# Side-chain changes in a minibinder against a DUF4426 protein

The target is a DUF4426 domain-containing protein from Pseudomonadota.

Target sequence: MKRLLAALSLSFFAAAAHAEISQKFGSLEIHYNALTTDELLPEVARTYKIERSKTRGLLTVSVLKPNKVGVRMPVPAKLKVYATNPSQQLTHIDMREVKEGTAVYYLGEFRVSPPATLKFNATVEVAGEPKRELSFEQSFYR

Starting binder sequence: MSEMLRLLRRMAAAFDRRARRRGNRRAARRLARFFRRLARRYRRDPGARFTPLYLQDEAQNIIRQAEAEEEEEEEEQ

Here is the predicted structure of the unmutated complex.
């Protein structure tokens, strides 16, 4: 019962997702999501002190690593993130750490003018792991 | 009623409204199933914790997936 709690609460559903919302790098599993902040529920936006807007975006990143018994747990990471648009203009995204119990997330706010497509590029450093690089695209409508 | 169950109820209602406004019944059904599963898990293990951001991200992904599937089915026809 208690042993199942931590494993199920953090990543079970996300690992089974159809859309690309995570990538695996060796033992690391990196989860990400990007949306315009008007898609946050007002309660969620208030909780994380985010202004809701059709022209502001939120990038969420979390990094999971198996512990000694194989349960994937969130771990601290150093992130360097930027986004590019189709015109190759680069925007740096400052990521901040949020801790809630055992959960660790990284939040980055950015400007976006929908409709738009952005390519996110992230360098992820975790203690004791090789530096990882990932990228993904997100389209913003409405 | 516990704070966690109240959070689950509020977010389930909010995302149900969102899915229905988008006209996606598949999303609405999957959202209801997701939140019921989490509530059942919490009742079995009151130590379980779900953050608002986790719930937001998972629920929005359910909508995204359901919309993509409907779009694919429409293109096949």
């Amino acid at each position: 019962m208690k042993r199942l709690l931590a494993a199920l609460s953090l990543s079970f559903f996300a690992a089974a997702a159809h859309a690309e919302i995570s990538q695996k790098f060796g033992s690391l599993e990196i989860h990400y999501n990007a949306l315009t902040t008007d898609e946050l529920l007002p309660e969620v936006a208030r909780t994380y002190k985010i202004e809701r807007s059709k022209t502001r975006g939120l990038l969420t990143v979390s990094v999971l690593k198996p512990n000694k018994v194989g349960v994937r747990m969130p771990v601290p990471a150093k992130l360097k993130v930027y986004a590019t648009n189709p015109s190759q203009q680069l925007t740096h995204i400052d990521m901040r750490e949020v801790k809630e119990g055992t959960a660790v997330y990284y939040l980055g706010e950015f400007r976006v003018s929908p409709p738009a497509t952005l390519k996110f590029n992230a360098t992820v450093e975790v203690a004791g792991e090789p530096k990882r690089e990932l990228s993904f695209e997100q389209s913003f409508y409405r | 009623m516990s704070e966690m169950l109240r959070l689950l109820r509020r977010m389930a209602a909010a995302f149900d409204r969102r899915a229905r406004r988008r006209g996606n019944r598949r999303a609405a059904r999957r959202l209801a199933r997701f939140f019921r599963r989490l509530a059942r898990r919490y009742r079995r293990d009151p130590g379980a914790r779900f953050t608002p951001l986790y719930l937001q991200d998972e629920a929005q992904n359910i909508i995204r997936q359901a919309e993509a599937e409907e779009e694919e089915e429409e293109e096949e026809q």

All structures and binding effects described here are computed, not measured.

## 1. Position 9

Binder Arg9, in helix 1, has no steady contact with the target. Would you expect leucine in its place to help the binder engage?

No, predicted engagement seems unaffected. The binder shifts, but leucine finds no partner either, which probably explains the flat result. The starting sequence remains the working design.

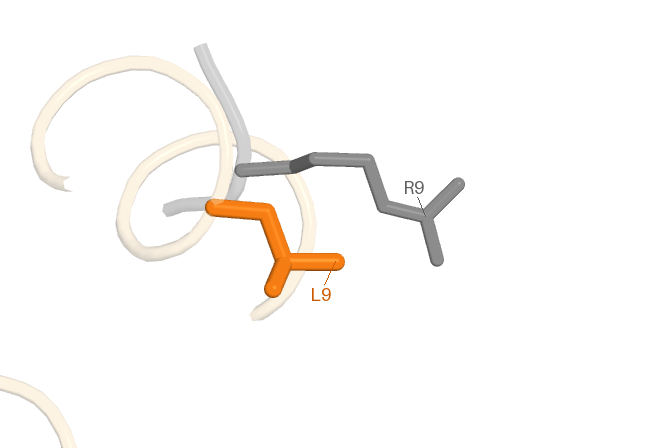
Leucine in place of binder Arg9, with no target residue near enough to draw; close-ups show old side chains in gray, new ones in orange and target residues in blue. In every panel, a dashed line is a polar contact in that particular model; the text counts only contacts that most of the models share.

## 2. Position 57

Binder Asp57, in helix 3, rests against target Asn33 and hydrogen-bonds to it. What happens to binding with asparagine in its place?

Predicted binding improves, and this candidate becomes the working design. Asn57 still touches target Asn33, although both it and binder Arg64 lose their hydrogen bonds to that residue. The contacts don't explain the gain; a neutral amide may be easier to bury than a charge.

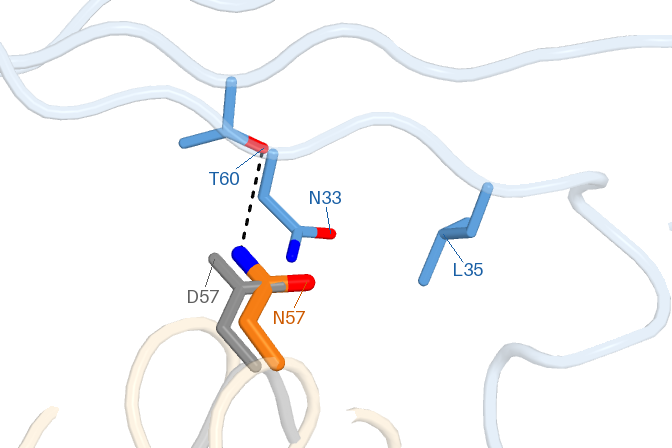
Asparagine in place of binder Asp57, beside target Asn33, Leu35 and Thr60.

## 3. Positions 45, 54, 60 and 64

In binder helix 3, Gln60 hydrogen-bonds to target Glu39, while Arg64 forms a salt bridge with it and bonds to the backbone of target Ala34. Binder Asp45 and Tyr54 lack steady partners. If the working design acquires tyrosine in place of Asp45, arginine in place of Tyr54, asparagine in place of Gln60 and histidine in place of Arg64, which way does binding move?

Sharply downward, in the prediction. The binder shifts, with Asn60 against target Leu35, Arg54 grazing target Ser62 and Tyr45 unengaged. His64 keeps only a hydrogen bond to target Glu39. The lost salt bridge is a plausible cause, though no change is isolated.

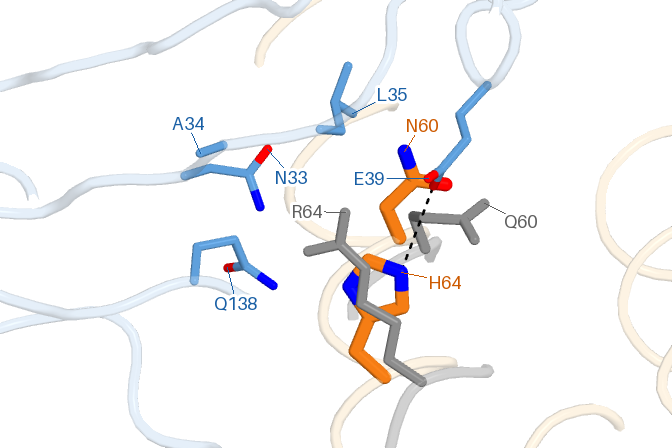
Histidine in place of binder Arg64 and asparagine in place of Gln60, near target Ala34, Leu35 and Glu39.

## 4. Position 43

Binder Arg43, in helix 2, makes no lasting target contact. Would you expect glutamate in its place to help?

No, it is predicted to hinder engagement severely, leaving no reliable binding arrangement. Direct contacts don't account for this. The charge reversal might disturb the binder's fold or its longer-range attraction to acidic target residues.

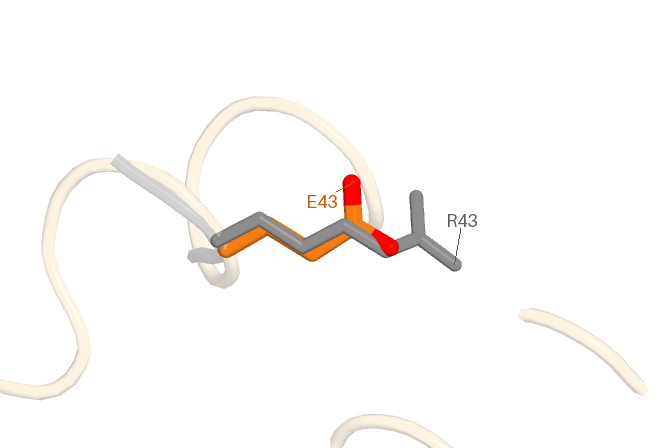
Glutamate in place of binder Arg43, in an overlay with no target residue nearby.

## 5. Positions 13 and 48

Neither Ala13 in binder helix 1 nor Ala48 in the loop before helix 3 steadily touches the target. What happens with arginine in place of Ala13 and threonine in place of Ala48?

Very little; computed binding is roughly unchanged. The binder shifts, but both positions still lack partners, so they probably contribute little. Neither change is kept.

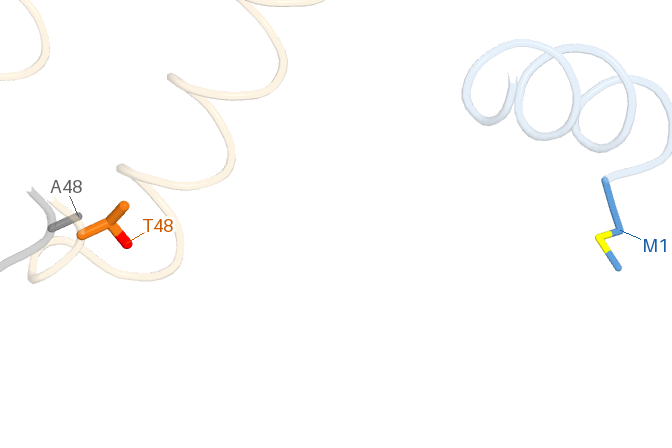
Threonine in place of binder Ala48, with target Met1.

## 6. Position 51

Binder Thr51, just before helix 3, lies against target Glu100. With valine in its place, which direction would binding move?

Downward, by the prediction. Val51 and binder Tyr54 settle against target Tyr105, while binder Pro52 loses target Tyr48. Valine has threonine's shape without its hydroxyl, suggesting that this polar group helps position the start of the helix.

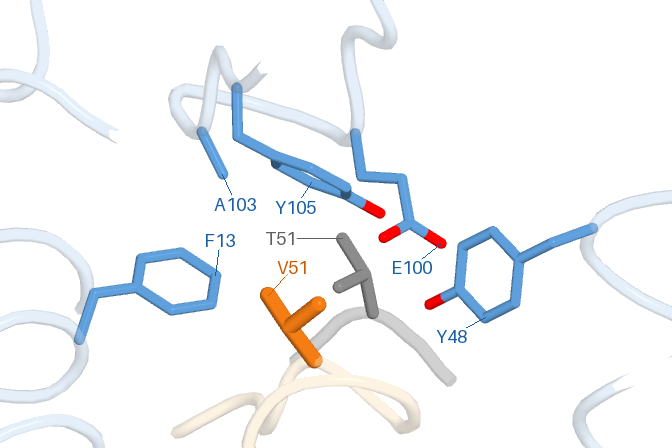
Valine in place of binder Thr51, near target Tyr48, Glu100 and Tyr105.

## 7. Positions 56 and 60

Binder Gln56 hydrogen-bonds to the target backbone at Glu39 and Leu41 and touches target Leu40 and Val44. Binder Gln60 bonds to target Glu39. Would you expect asparagine in place of Gln56 and isoleucine in place of Gln60 to help?

Yes, predicted engagement improves, and both changes join the working design. The binder shifts, Asn56 preserves glutamine's contacts, and Ile60 leans against target Glu39. A shorter amide may hold the same bonds with less loss of flexibility, or isoleucine may fit more snugly; their effects can't be separated.

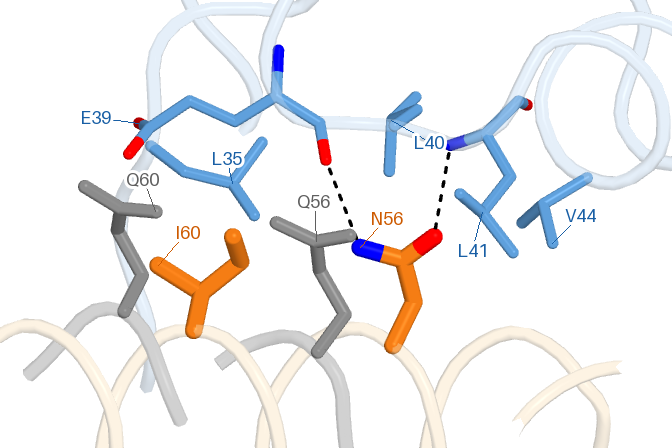
Asparagine in place of binder Gln56 and isoleucine in place of Gln60, by target Glu39, Leu40, Leu41 and Val44.

## 8. Positions 51, 52, 53 and 60

Binder Thr51, Pro52 and Ile60 touch target Glu100, Tyr48 and Glu39, respectively. Binder Leu53 nestles among target Tyr48, Tyr105 and Leu107, its backbone bonding to Tyr48. What happens with serine in place of Thr51, leucine in place of Pro52, isoleucine in place of Leu53 and leucine in place of Ile60?

Modelled binding gets much weaker, and the binder docks differently. Ile53 moves to target Asn33 and Thr60, while Ser51 makes only glancing contacts. Leu52 meets target Val44 and Tyr48, and Leu60 stays on target Glu39. Losing proline's rigidity or branching position 53 nearer the backbone could unseat the helix.

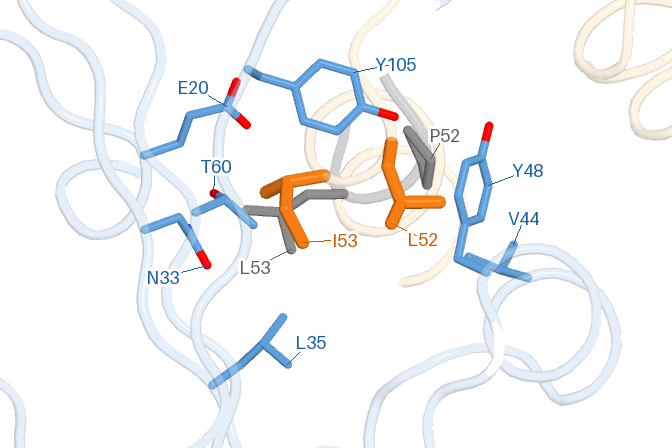
Isoleucine in place of binder Leu53 and leucine in place of Pro52, overlaid near target Asn33, Val44, Tyr48 and Thr60.

## 9. Position 11

Binder Met11, in helix 1, touches target Leu41. If phenylalanine takes its place, where does binding go?

Probably nowhere; the prediction stays flat, and methionine is retained. The ring reaches target Glu43 and Val44 as well as Leu41, but either hydrophobic side chain seems to cover this patch adequately.

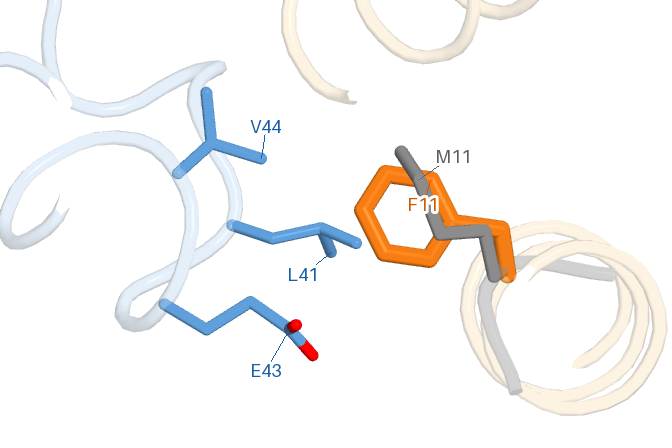
Phenylalanine in place of binder Met11, beside target Leu41, Glu43 and Val44.

## 10. Positions 12, 48, 53 and 58

Binder Leu53 contacts target Tyr48, Tyr105 and Leu107, whereas binder Ala12, Ala48 and Glu58 have no steady partners. Would you expect glycine in place of Ala12, threonine in place of Ala48, methionine in place of Leu53 and serine in place of Glu58 to help?

Yes, they are predicted to help, and this candidate becomes the working design. Met53 keeps leucine's contacts and adds target Leu40 and Leu58. Binder Ser58 and Phe34 meet target Ala19, and binder Tyr54 hydrogen-bonds to target Glu20. Gly12 and Thr48 remain unengaged. Flexible methionine may fill the hydrophobic pocket better, and removing binder Glu58 may ease the approach to target Glu20, but no single change can take the credit.

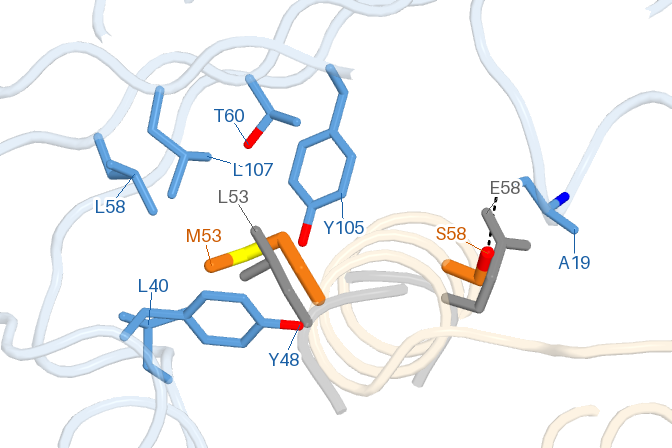
Methionine in place of binder Leu53 and serine in place of Glu58, with target Ala19, Leu40, Tyr48, Leu58, Tyr105 and Leu107.

## 11. Positions 15 and 64

Binder Phe15 rests on target Leu41. Binder Arg64 pairs with target Glu39 and hydrogen-bonds to target Gln138 and the Ala34 backbone. What happens with histidine in place of Phe15 and leucine in place of Arg64?

Predicted binding gets far weaker, with no dependable placement of the binder. Histidine is more polar than phenylalanine, and leucine cannot make arginine's polar bonds, so either could be responsible.

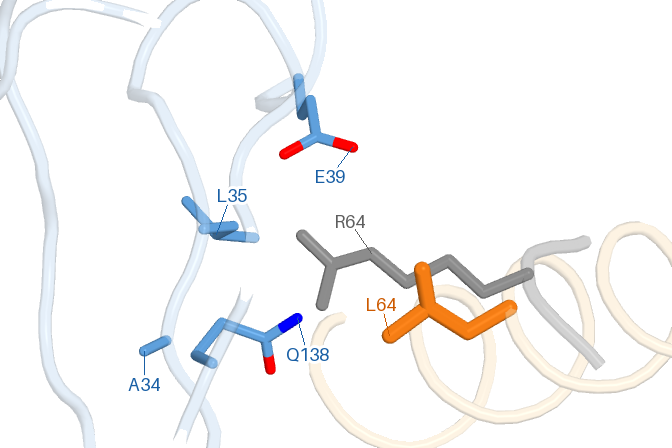
Leucine in place of binder Arg64, overlaid near target Ala34, Glu39 and Gln138.

## 12. Positions 51 and 69

Binder Thr51 touches target Glu100, while binder Glu69, late in helix 3, has no steady partner. With serine in place of Thr51 and aspartate in place of Glu69, which way would binding move?

It is expected to stay about level, so the working design stands. Ser51 brushes target Tyr48, Glu100 and Tyr105, and Asp69 remains free. Serine keeps the hydroxyl that valine lacks, which may be why it is tolerated.

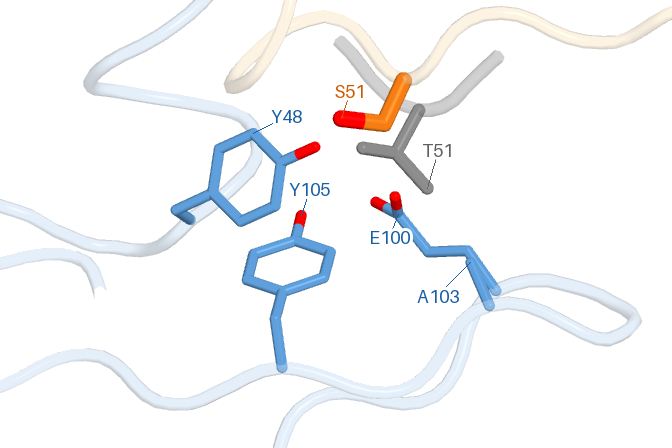
Serine in place of binder Thr51, near target Tyr48, Glu100 and Tyr105.

## 13. Positions 10, 49, 58 and 64

Binder Arg10 and Arg64 form salt bridges with target Glu43 and Glu39, respectively. Binder Ser58 touches target Ala19, and binder Arg49 lacks a steady partner. Would you expect lysine in place of both Arg10 and Arg64, glutamate in place of Arg49 and proline in place of Ser58 to help?

No, computed engagement falls steeply, and no trustworthy arrangement emerges. Proline could break helix 3, lysine may not reproduce arginine's spread of hydrogen bonds, and the charge reversal might also contribute.

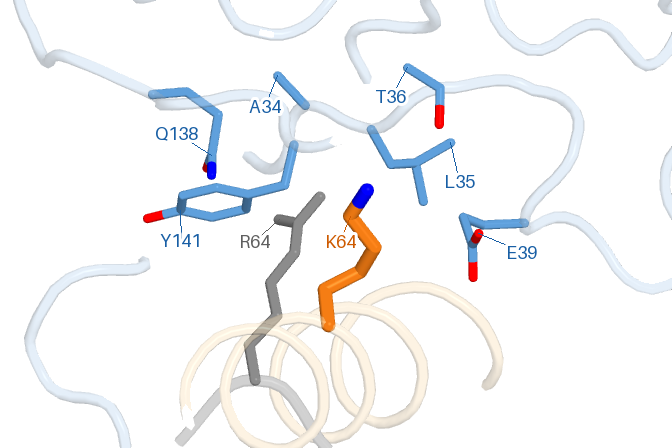
Lysine in place of binder Arg64, with target Ala34, Glu39 and Gln138.

## 14. Positions 10, 51, 52 and 61

Binder Arg10, Thr51 and Pro52 contact target Glu43, Glu100 and Tyr48, respectively. Binder Asn61, in helix 3, touches target Ile21 and hydrogen-bonds to target Asn33 and the Ala19 backbone. What happens with histidine in place of Arg10, serine in place of Thr51 and tryptophan in place of both Pro52 and Asn61?

Binding is predicted to weaken greatly. His10 trades a salt bridge for a hydrogen bond, Ser51 makes only light contact, and Trp52 spreads over target Glu43, Val44 and Tyr48. Trp61 lies on target His18, Ala19 and Glu20 without asparagine's bonds. Binder Met11, Phe34 and Tyr54 also lose interactions, suggesting that the bulky rings push the binder out of position.

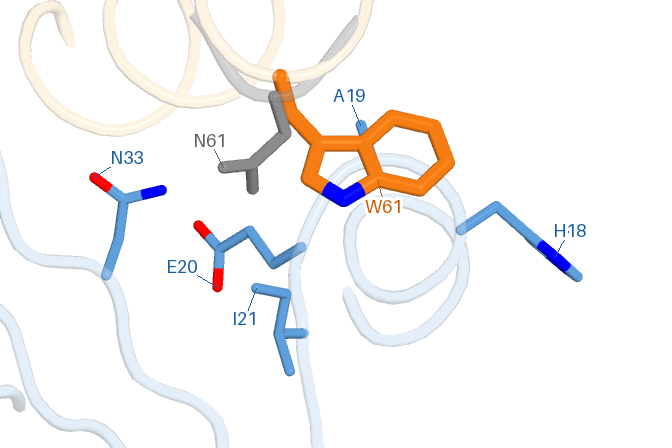
Tryptophan in place of binder Asn61, near target His18, Ala19, Glu20 and Asn33.

## 15. Positions 18 and 49

Binder Arg18, in helix 1, bonds to the backbone of target Glu39 but sits near the like-charged target Arg52. Binder Arg49, in the loop, is unengaged. If the working design acquires lysine in place of Arg18 and tyrosine in place of Arg49, where does binding go?

Probably nowhere; predicted binding is similar, and neither change is kept. Lys18 has no steady contact, while Tyr49 touches and hydrogen-bonds to target Glu100. The loss and gain may cancel, or both may be minor.

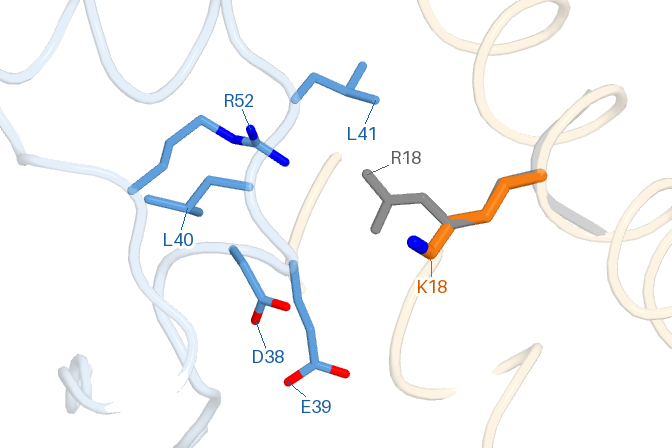
Lysine in place of binder Arg18, near target Glu39 and Arg52.

## 16. Positions 34 and 64

Binder Phe34, in helix 2, touches target Ala19, and binder Arg64 links target Ala34, Glu39 and Gln138. Would you expect methionine in place of Phe34 and valine in place of Arg64 to help?

No, modelled engagement is far poorer. The binder adopts a different arrangement in which neither new residue holds the target. Losing arginine's polar network is a likely contributor, though it is not tested alone.

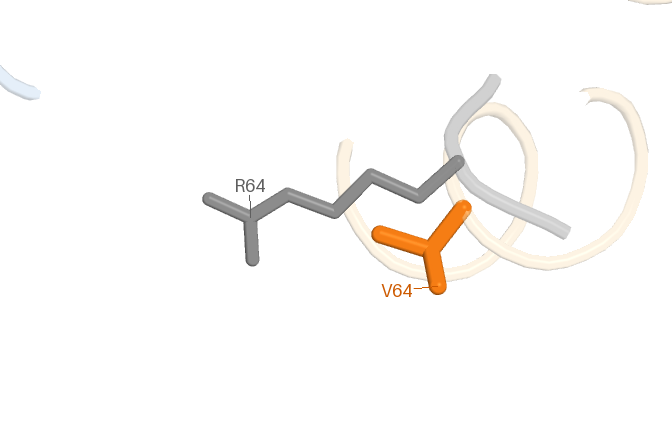
Valine in place of binder Arg64, in an overlay with no target residue near enough to draw.

## 17. Positions 18 and 52

Binder Arg18 bonds to the backbone of target Glu39, and binder Pro52 rests on target Tyr48. What happens with tyrosine in place of Arg18 and phenylalanine in place of Pro52?

Predicted binding gets much weaker. The binder docks differently, leaving Tyr18 without a partner and Phe52 grazing target Ser9. Compact, rigid proline may suit the start of helix 3, although tyrosine could share the blame.

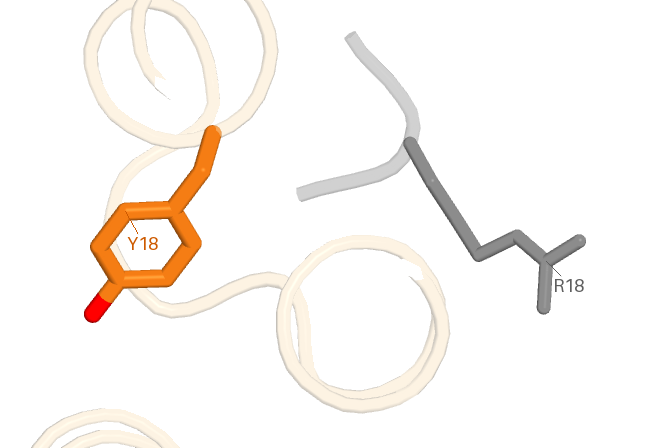
Tyrosine in place of binder Arg18, in an overlay with no target residue near enough to draw.

## The resulting design

Candidate 10 is the best overall, with far better predicted binding than the start. It carries Asn57 from candidate 2, Asn56 and Ile60 from candidate 7, and its own Gly12, Thr48, Met53 and Ser58.

Final binder sequence: MSEMLRLLRRMGAAFDRRARRRGNRRAARRLARFFRRLARRYRRDPGTRFTPMYLNNSAINIIRQAEAEEEEEEEEQ

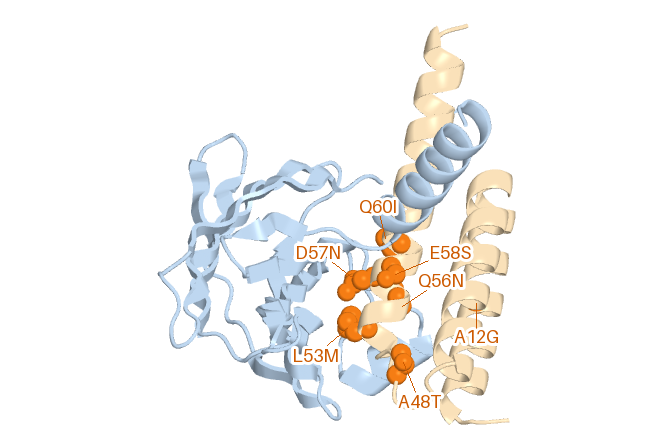
The whole final complex, with the target pale blue, the binder pale orange and side chains that differ from the start as orange spheres.

## What this target wants from a binder

The predictions favor an interface carried by helix 3. At its start, they favor a small hydroxyl-bearing residue at binder position 51, proline at 52 against target Tyr48, and a flexible hydrophobic residue such as methionine at 53, among target Leu40, Tyr48, Leu58, Tyr105 and Leu107.

Further along, neutral amides suit the target's polar groups: binder Asn56 at the backbone of target Glu39 and Leu41, and binder Asn57 and Asn61 around target Asn33. Only Asn57 shows its benefit as a lone change. Serine at 58 and isoleucine at 60 belong to improved combinations, and binder Arg64 ties together target Ala34, Glu39 and Gln138. From helix 1, binder Met11, Ala14 and Phe15 give target Leu41 a hydrophobic cover, while binder Arg10 pairs with target Glu43.

The predictions argue against valine at binder position 51 and glutamate at 43, even though Arg43 has no steady target contact. Every candidate that replaces binder Pro52 or Arg64 fares far worse, including those with proline at 58 or tryptophan at 61, although these warnings all come from changes made in groups.